Target sequence, a spore coat protein from Paenibacillaceae (possibly one domain of it): MQAMTNKELEYVIDSMSNEDLLMKTCAAAAAVSTHPAVKSCCEAMVHTHQANYNTLLQSLQQHQTIAPMN

Starting binder, a 124-residue nanobody: EVQLVESGGGVVQPGGSLRLSCAASGFIPGIYTDYWYRQAAGIERELIAAILGNGFTIYVDSVKGRFTISRDNSENTMYLQMNSLRAEDTGLYYCARKVFILLSLTGVKIVESWGQGTLVTVSS

Predicted structure:
């Protein structure tokens, strides 16, 4: 398992935060939309951002440099 | 603008505990991700813990199980509880806040703020 540098960790955390913002924004847009096609598109974008967030989380879990102390 | 002030640093014996506080003033609407960094003498500043807008916490392995990051949104303050302190934990501890703001449908602006640091010394 390749080690993650402190700067790489920062980039992953920042990217997760970015996906979180976009996910919440798309969810809000979907909730207020009255047009079925727009609502459906916004819901699809939520899922895309959720998937990206989960991919970033998996990267954190796979690339830790040091075993947990406990 | 968001301004951050750390407090709670001091001198403690190995095995002891300290609680650092980071009080924020000002408000920017957005997703807040809060961080603690530390810097020992002669070493580059390192991220040690983060708490994301959804409450998810991340720790580097050297502090995992000993340090806990938390946030009290009603007091606009974040904390670092440090237990089982060791000499290698000595350093200047900084808090930082990044506010993620929607700029466009696919664009995000980040506003970054840093505290001045609070000194933690672990020695007998």

The site is largely helical. Target L9, I13, M16, L57 and L60 form a hydrophobic patch under the binder's CDR2 and neighbouring framework. Target E10, D14 and S17 offer polar partners, and CDR3 reaches further along to target L21, L22 and T25. Numbering is sequential along each chain and follows no antibody scheme.

Every structure and every effect described here is computed, not measured. Each design is made from, and compared with, the best so far, which we call the baseline.

## Design 1: I58D/K98R

The predicted binding call for I58D/K98R is a large loss. In the baseline, CDR2 I58 sits against target L9, I13 and L60, while CDR3 K98 forms a salt bridge with target D14. The variant cannot be placed reliably. Burying a carboxylate among aliphatic side chains is the likelier problem, since arginine keeps its predecessor's charge, but the two effects are not separated.

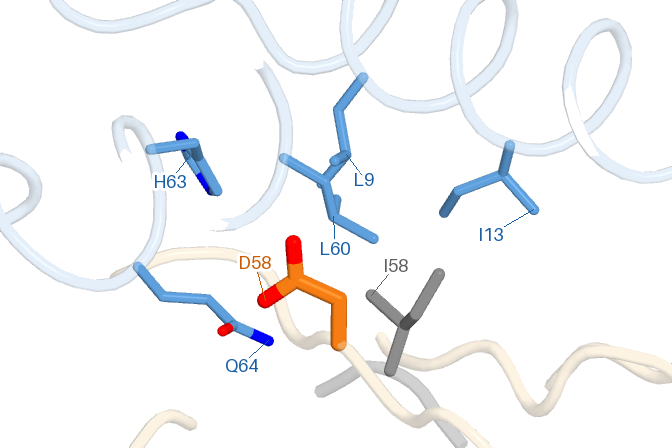
I58D beside target L9, I13 and L60, with the old side chain gray, the new one orange and target residues blue. Each close-up shows one of several predicted models, with close polar atoms joined by dashes; the description keeps to bonds found in a majority of the models.

## Design 2: K98L

Should the binder carry K98L, its affinity is expected to fall. Leucine offers hydrocarbon bulk but no charge to pair with target D14. No dependable complex emerges, so we can only infer that the missing salt bridge is the cost.

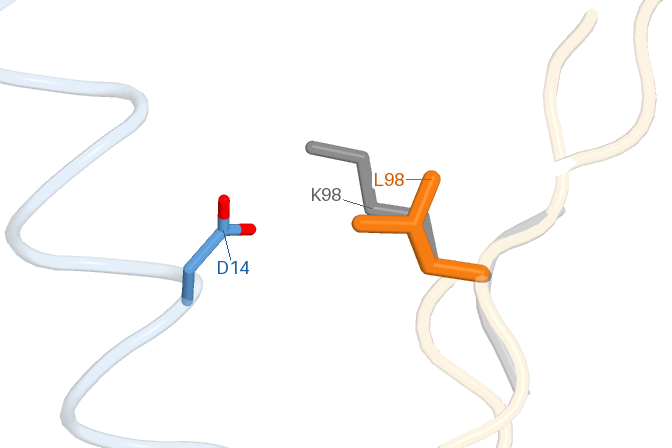
K98L beside target D14.

## Design 3: L52W/N54S/F100L

Following L52W/N54S/F100L, the nanobody is predicted to bind more weakly. In the baseline's CDR2, L52 rests on target I13 and M16, and N54 hydrogen-bonds to target Y53; in CDR3, F100 covers target D14 and S17. Tryptophan may crowd its site, and the smaller replacements may fall short of theirs, but the new arrangement is too uncertain to tell.

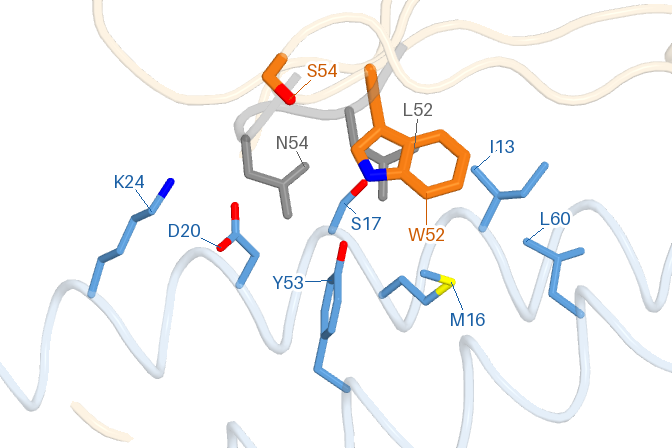
L52W and N54S near target I13, M16, D20 and Y53.

## Design 4: Y35K

Y35K seems to leave predicted affinity intact. The CDR1 tyrosine touches target I13 and hydrogen-bonds to target D14, whereas lysine gives up that packing and forms a salt bridge with the same aspartate. The exchange looks roughly even, and the baseline keeps Y35.

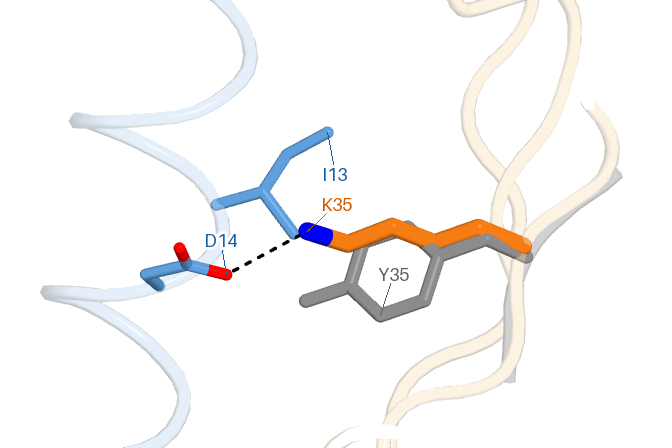
Y35K beside target I13 and D14.

## Design 5: I31V/K98T/L105V

For I31V/K98T/L105V, the computed call is a loss. In the baseline, CDR1 I31 lies against target L21, while CDR3 L105 has no consistent partner. The variant has no trustworthy binding geometry. Threonine cannot replace the lysine's salt bridge to target D14, which would fit the K98L result, though either valine may contribute.

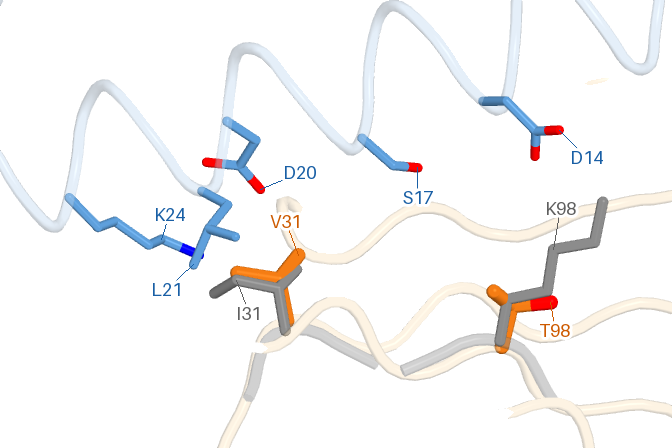
I31V and K98T near target D14, S17 and L21.

## Design 6: L52I

With L52I, modelled affinity holds steady. Leucine contacts target I13 and M16; isoleucine, branching closer to the backbone, contacts target M16 and Y53. This part of the patch apparently accepts either isomer, and the baseline retains leucine.

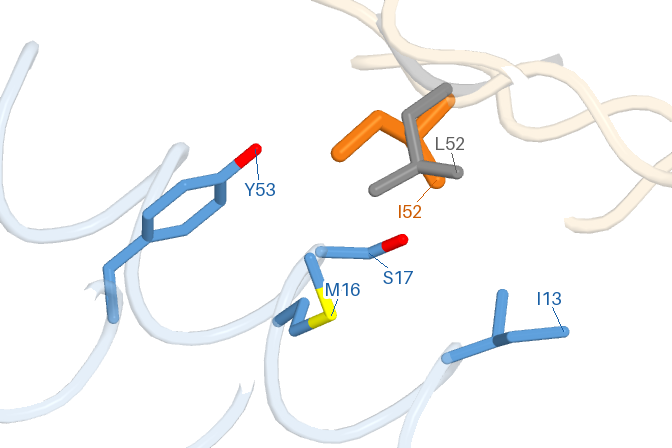
L52I among target I13, M16, S17 and Y53.

## Design 7: I31L/N54V

After I31L/N54V, predicted binding is about as strong as before. Binder L31 extends the contact with target L21 to S17 and D20. Binder V54 loses the hydrogen bond to target Y53 and only grazes target D20 and K24. The effects may cancel, or both may be small. Neither substitution is kept.

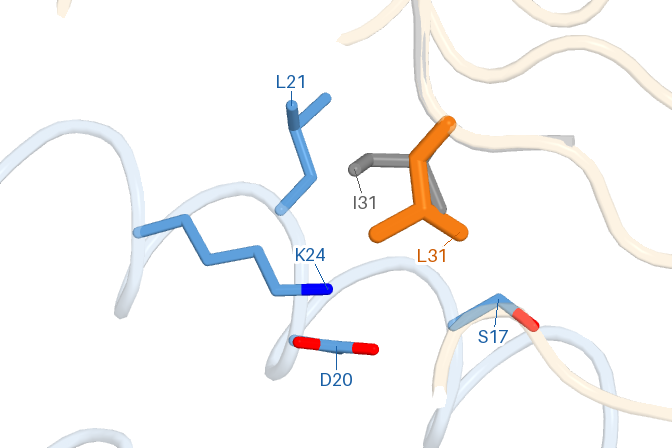
I31L beside target S17, D20, L21 and K24.

## Design 8: L102I

L102I appears to leave computed affinity unchanged. Either side chain at this CDR3 position leans on target T25. Elsewhere, the salt bridge from framework E44 to target K7 disappears without evident cost. The starting design remains the baseline.

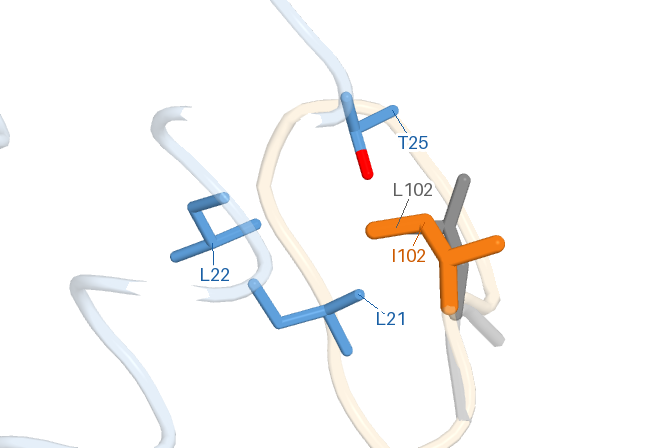
L102I near target L21, L22 and T25.

## Design 9: L102A

The prediction for L102A is a gain in binding. Though smaller, alanine touches target L21 as well as T25, and binder L105 now settles against target T25 and C26. The bridge from binder E44 to target K7 is again absent. Since isoleucine changes little here, removing bulk plausibly lets CDR3 lie closer to the helix. L102A enters the baseline.

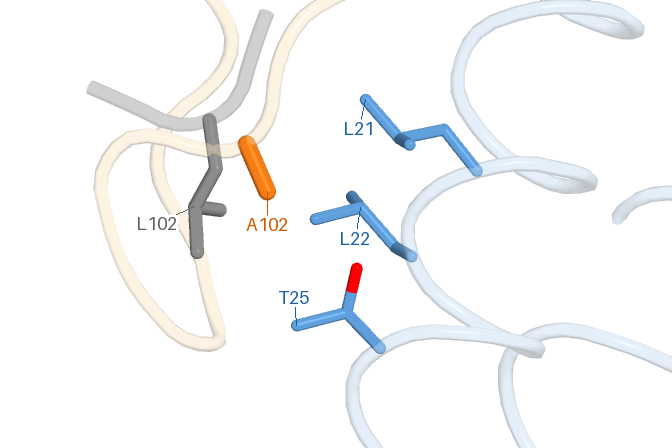
L102A near target L21, L22 and T25.

## Design 10: F56W/K98N/I101M

If the binder carries F56W/K98N/I101M, its predicted affinity falls. CDR2 W56 keeps the contact with target L57, and CDR3 M101, like isoleucine, only brushes target L21. Binder N98 replaces the salt bridge to target D14 with a hydrogen bond, and binder L105 leaves target C26. The lost charge is a reasonable suspect, although it is not isolated here.

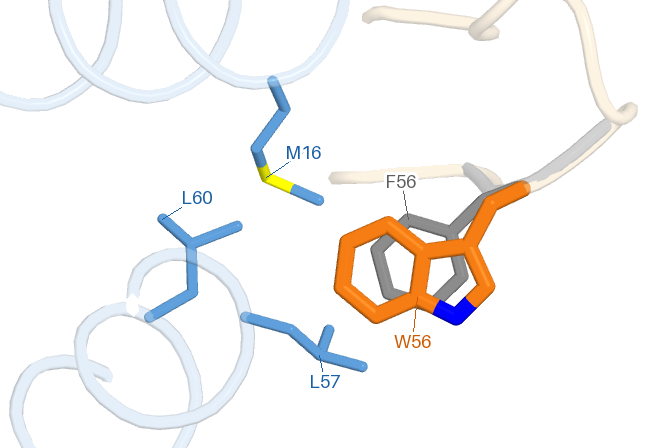
F56W beside target M16, L57 and L60.

## Design 11: K98S

Following K98S, the nanobody is expected to bind more weakly. Serine makes no lasting target contact. The interface readjusts: binder K109 picks up a salt bridge with target D14 and binder F56 reaches target M16, while binder L47 and I58 lose their packing against target E10 and L9, respectively. A charge supplied from elsewhere in CDR3 apparently does not make up for K98.

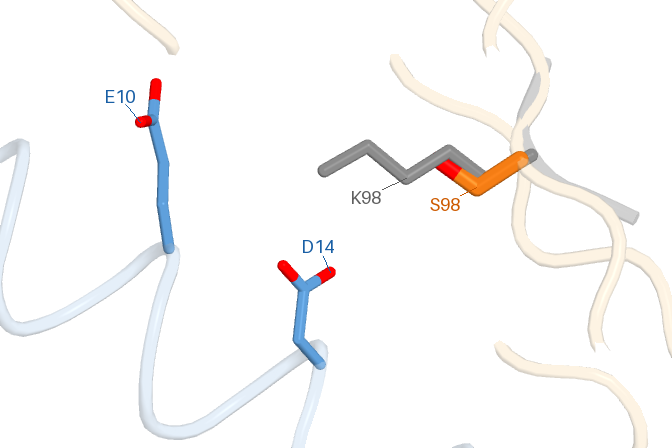
K98S beside target E10 and D14.

## Design 12: T33Y/I58L

T33Y/I58L seems to diminish predicted affinity sharply. In the baseline, the small CDR1 T33 hydrogen-bonds to target S17, and binder I58 fits against target L9, I13 and L60. No convincing complex is found for the variant. A tyrosine ring may not fit where threonine does, though the altered branching at position 58 could also matter.

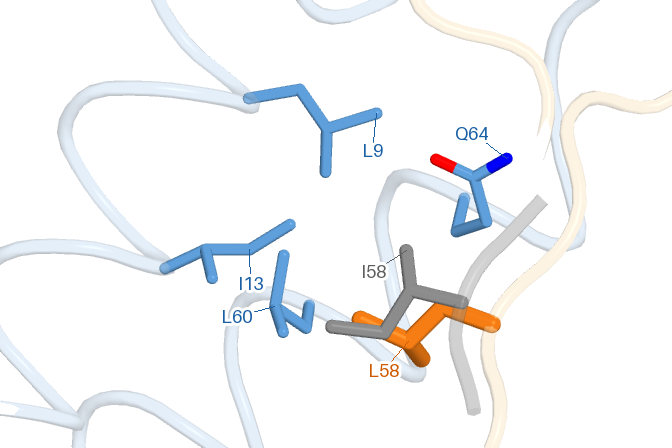
I58L among target L9, I13, L60 and Q64.

## Design 13: F100I/V108W

The computed call for F100I/V108W is a large loss. In the baseline's CDR3, F100 spreads across target D14, S17, N18 and L21, and V108 meets target L21 and L22. Removing a broad ring and adding a bulky one nearby could spoil the loop's fit, but the variant's placement is too doubtful to assign blame.

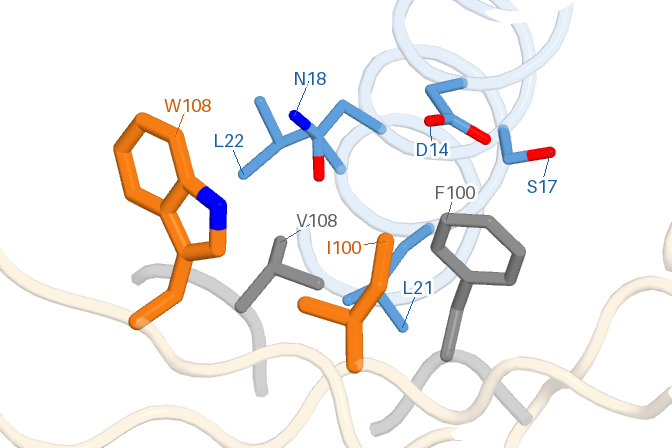
F100I and V108W along target D14, S17, N18, L21 and L22.

## Design 14: K98N/L105W

With K98N/L105W, affinity is predicted to drop. Binder N98 again offers target D14 only a neutral hydrogen bond. Binder W105 keeps target C26 and A29 but loses the leucine's contact with target T25. Binder L47 and I58 shed the same packing as with K98S, which points toward position 98 without clearing the tryptophan.

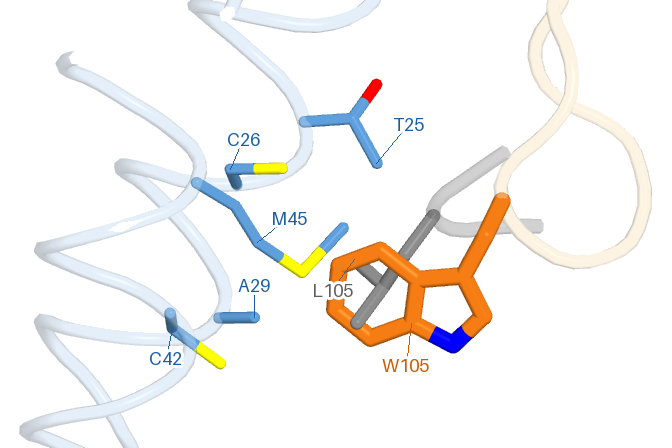
L105W near target T25, C26, A29, C42 and M45.

## Design 15: N54D/I58V

After N54D/I58V, the nanobody is modelled to bind more strongly. Binder D54 preserves the hydrogen bond to target Y53, despite lying near the like charge of target D20. Binder V58 still meets target L9, I13 and L60, and binder F56 gains target M16. CDR2 may seat more comfortably, but the contacts do not clearly explain the gain. Both substitutions are carried forward.

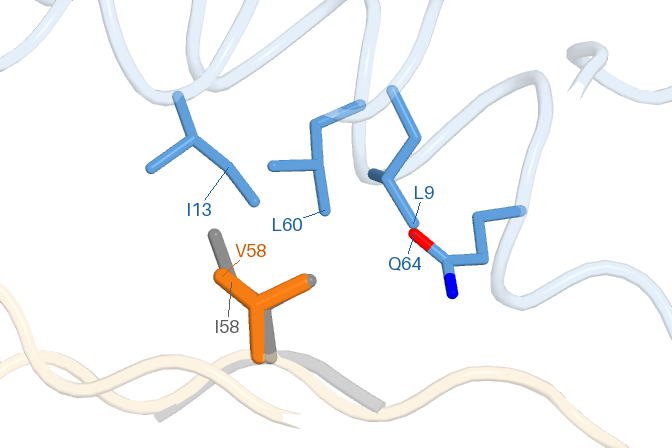
I58V among target L9, I13, L60 and Q64.

## Design 16: T33F/L52I

T33F/L52I appears to cut computed affinity severely, leaving no reliable view of the complex. Phenylalanine cannot make the threonine's hydrogen bond to target S17 and needs far more room. Because L52I alone is neutral on an earlier baseline, and T33Y also accompanies a large loss, suspicion falls mainly on position 33.

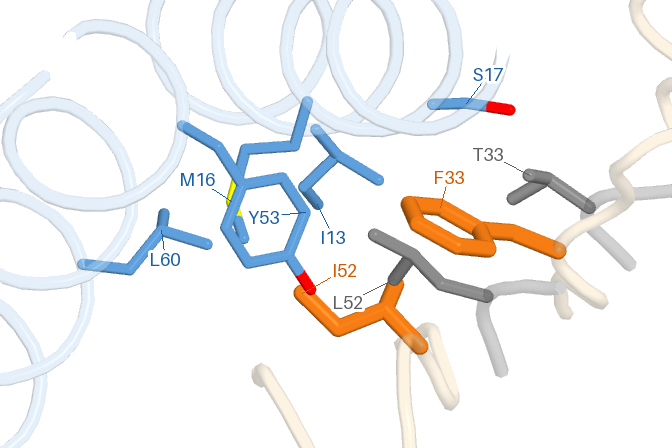
T33F and L52I near target I13, M16, S17 and Y53.

## Design 17: Y35F/F56L/G107R

For Y35F/F56L/G107R, the predicted call is a gain. Binder F35 stays on target I13 but loses the hydrogen bond to target D14. Binder L56 keeps target L57 while giving up target M16 and L60, and CDR3 R107, like the glycine before it, scarcely reaches target L22. These sparser contacts do not account for the improvement, and no one substitution can be credited. All three join the baseline.

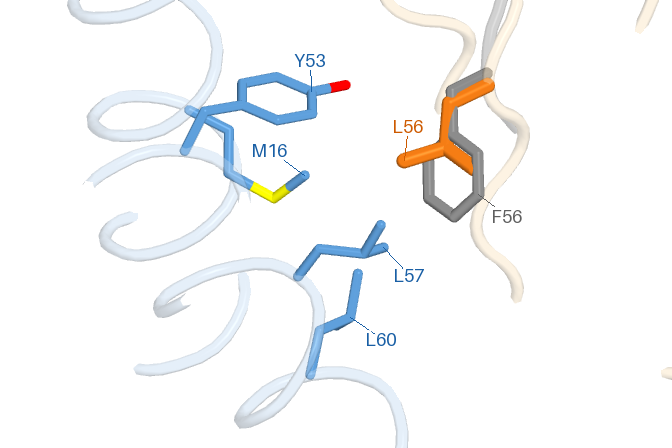
F56L beside target M16, Y53, L57 and L60.

## Design 18: T33N/L56M

Should the binder carry T33N/L56M, its modelled affinity falls. Binder N33 still hydrogen-bonds to target S17, and binder M56 touches target M16 as well as L57. However, binder L52 loses target M16, and binder D54 parts from both target Y53 and D20. Either substitution may be nudging CDR2 out of place.

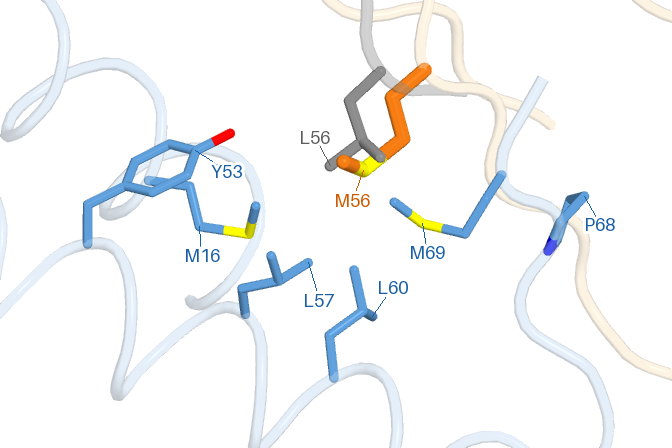
L56M near target M16, Y53, L57 and L60.

## Design 19: I31H/A102N

Following I31H/A102N, predicted binding is weaker. Binder H31 stays on target L21, binder N102 adds a hydrogen bond to target T25, and binder K98 gains a salt bridge with target E10. Yet binder L105 loses target C26 and A29, and binder V58 loses target L60. The new polar contacts seem not to repay the lost packing, consistent with a preference for a small residue at 102, though histidine may share the cost.

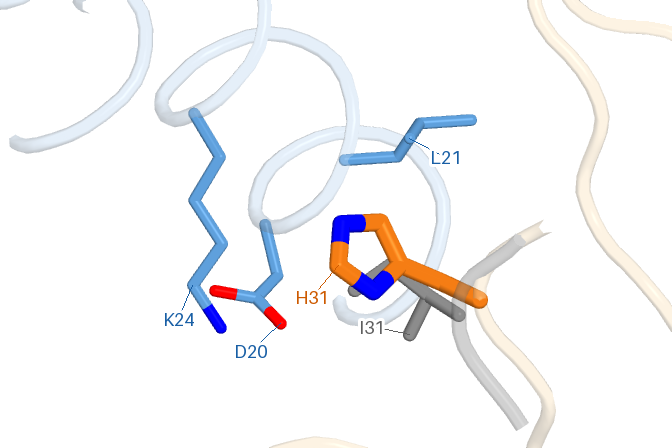
I31H beside target D20, L21 and K24.

## The final design and what the target favors

The best overall is design 17, which carries Y35F/N54D/F56L/I58V/L102A/G107R relative to the start. Its predicted binding is far better than the starting nanobody's, with moderate confidence in the modelled interface.

Final sequence: EVQLVESGGGVVQPGGSLRLSCAASGFIPGIYTDFWYRQAAGIERELIAAILGDGLTVYVDSVKGRFTISRDNSENTMYLQMNSLRAEDTGLYYCARKVFIALSLTRVKIVESWGQGTLVTVSS

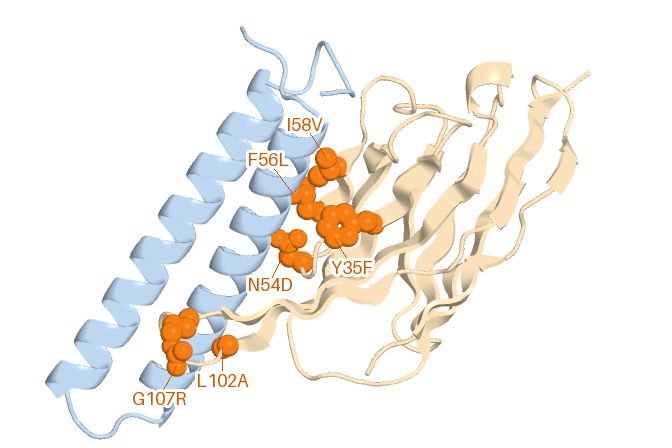
The final complex, with the target pale blue, the binder pale orange and side chains that differ from the start as orange spheres.

At the polar centre of the site, the predictions favor lysine at binder position 98, paired with target D14, and a small hydrogen-bonding threonine at 33, facing target S17. Every design that replaces either fares worse, although only position 98 is tested alone.

Over the hydrophobic patch, they favor moderate aliphatic side chains at binder 52, 56 and 58. Binder F35 rests on target I13 and appears not to need a hydroxyl, binder D54 hydrogen-bonds to target Y53, and framework Y37 and L47 hold the region around target E10. In CDR3, the favored arrangement has aromatic F100 and compact V108 against the helix, with alanine at 102 apparently letting binder L105 reach target T25, C26 and A29.

The predictions argue against removing the charge at 98. Less directly, from combined substitutions, they disfavor aromatic rings at 33, a carboxylate at 58, aliphatic replacements for F100, and tryptophan at 52, 56, 105 or 108.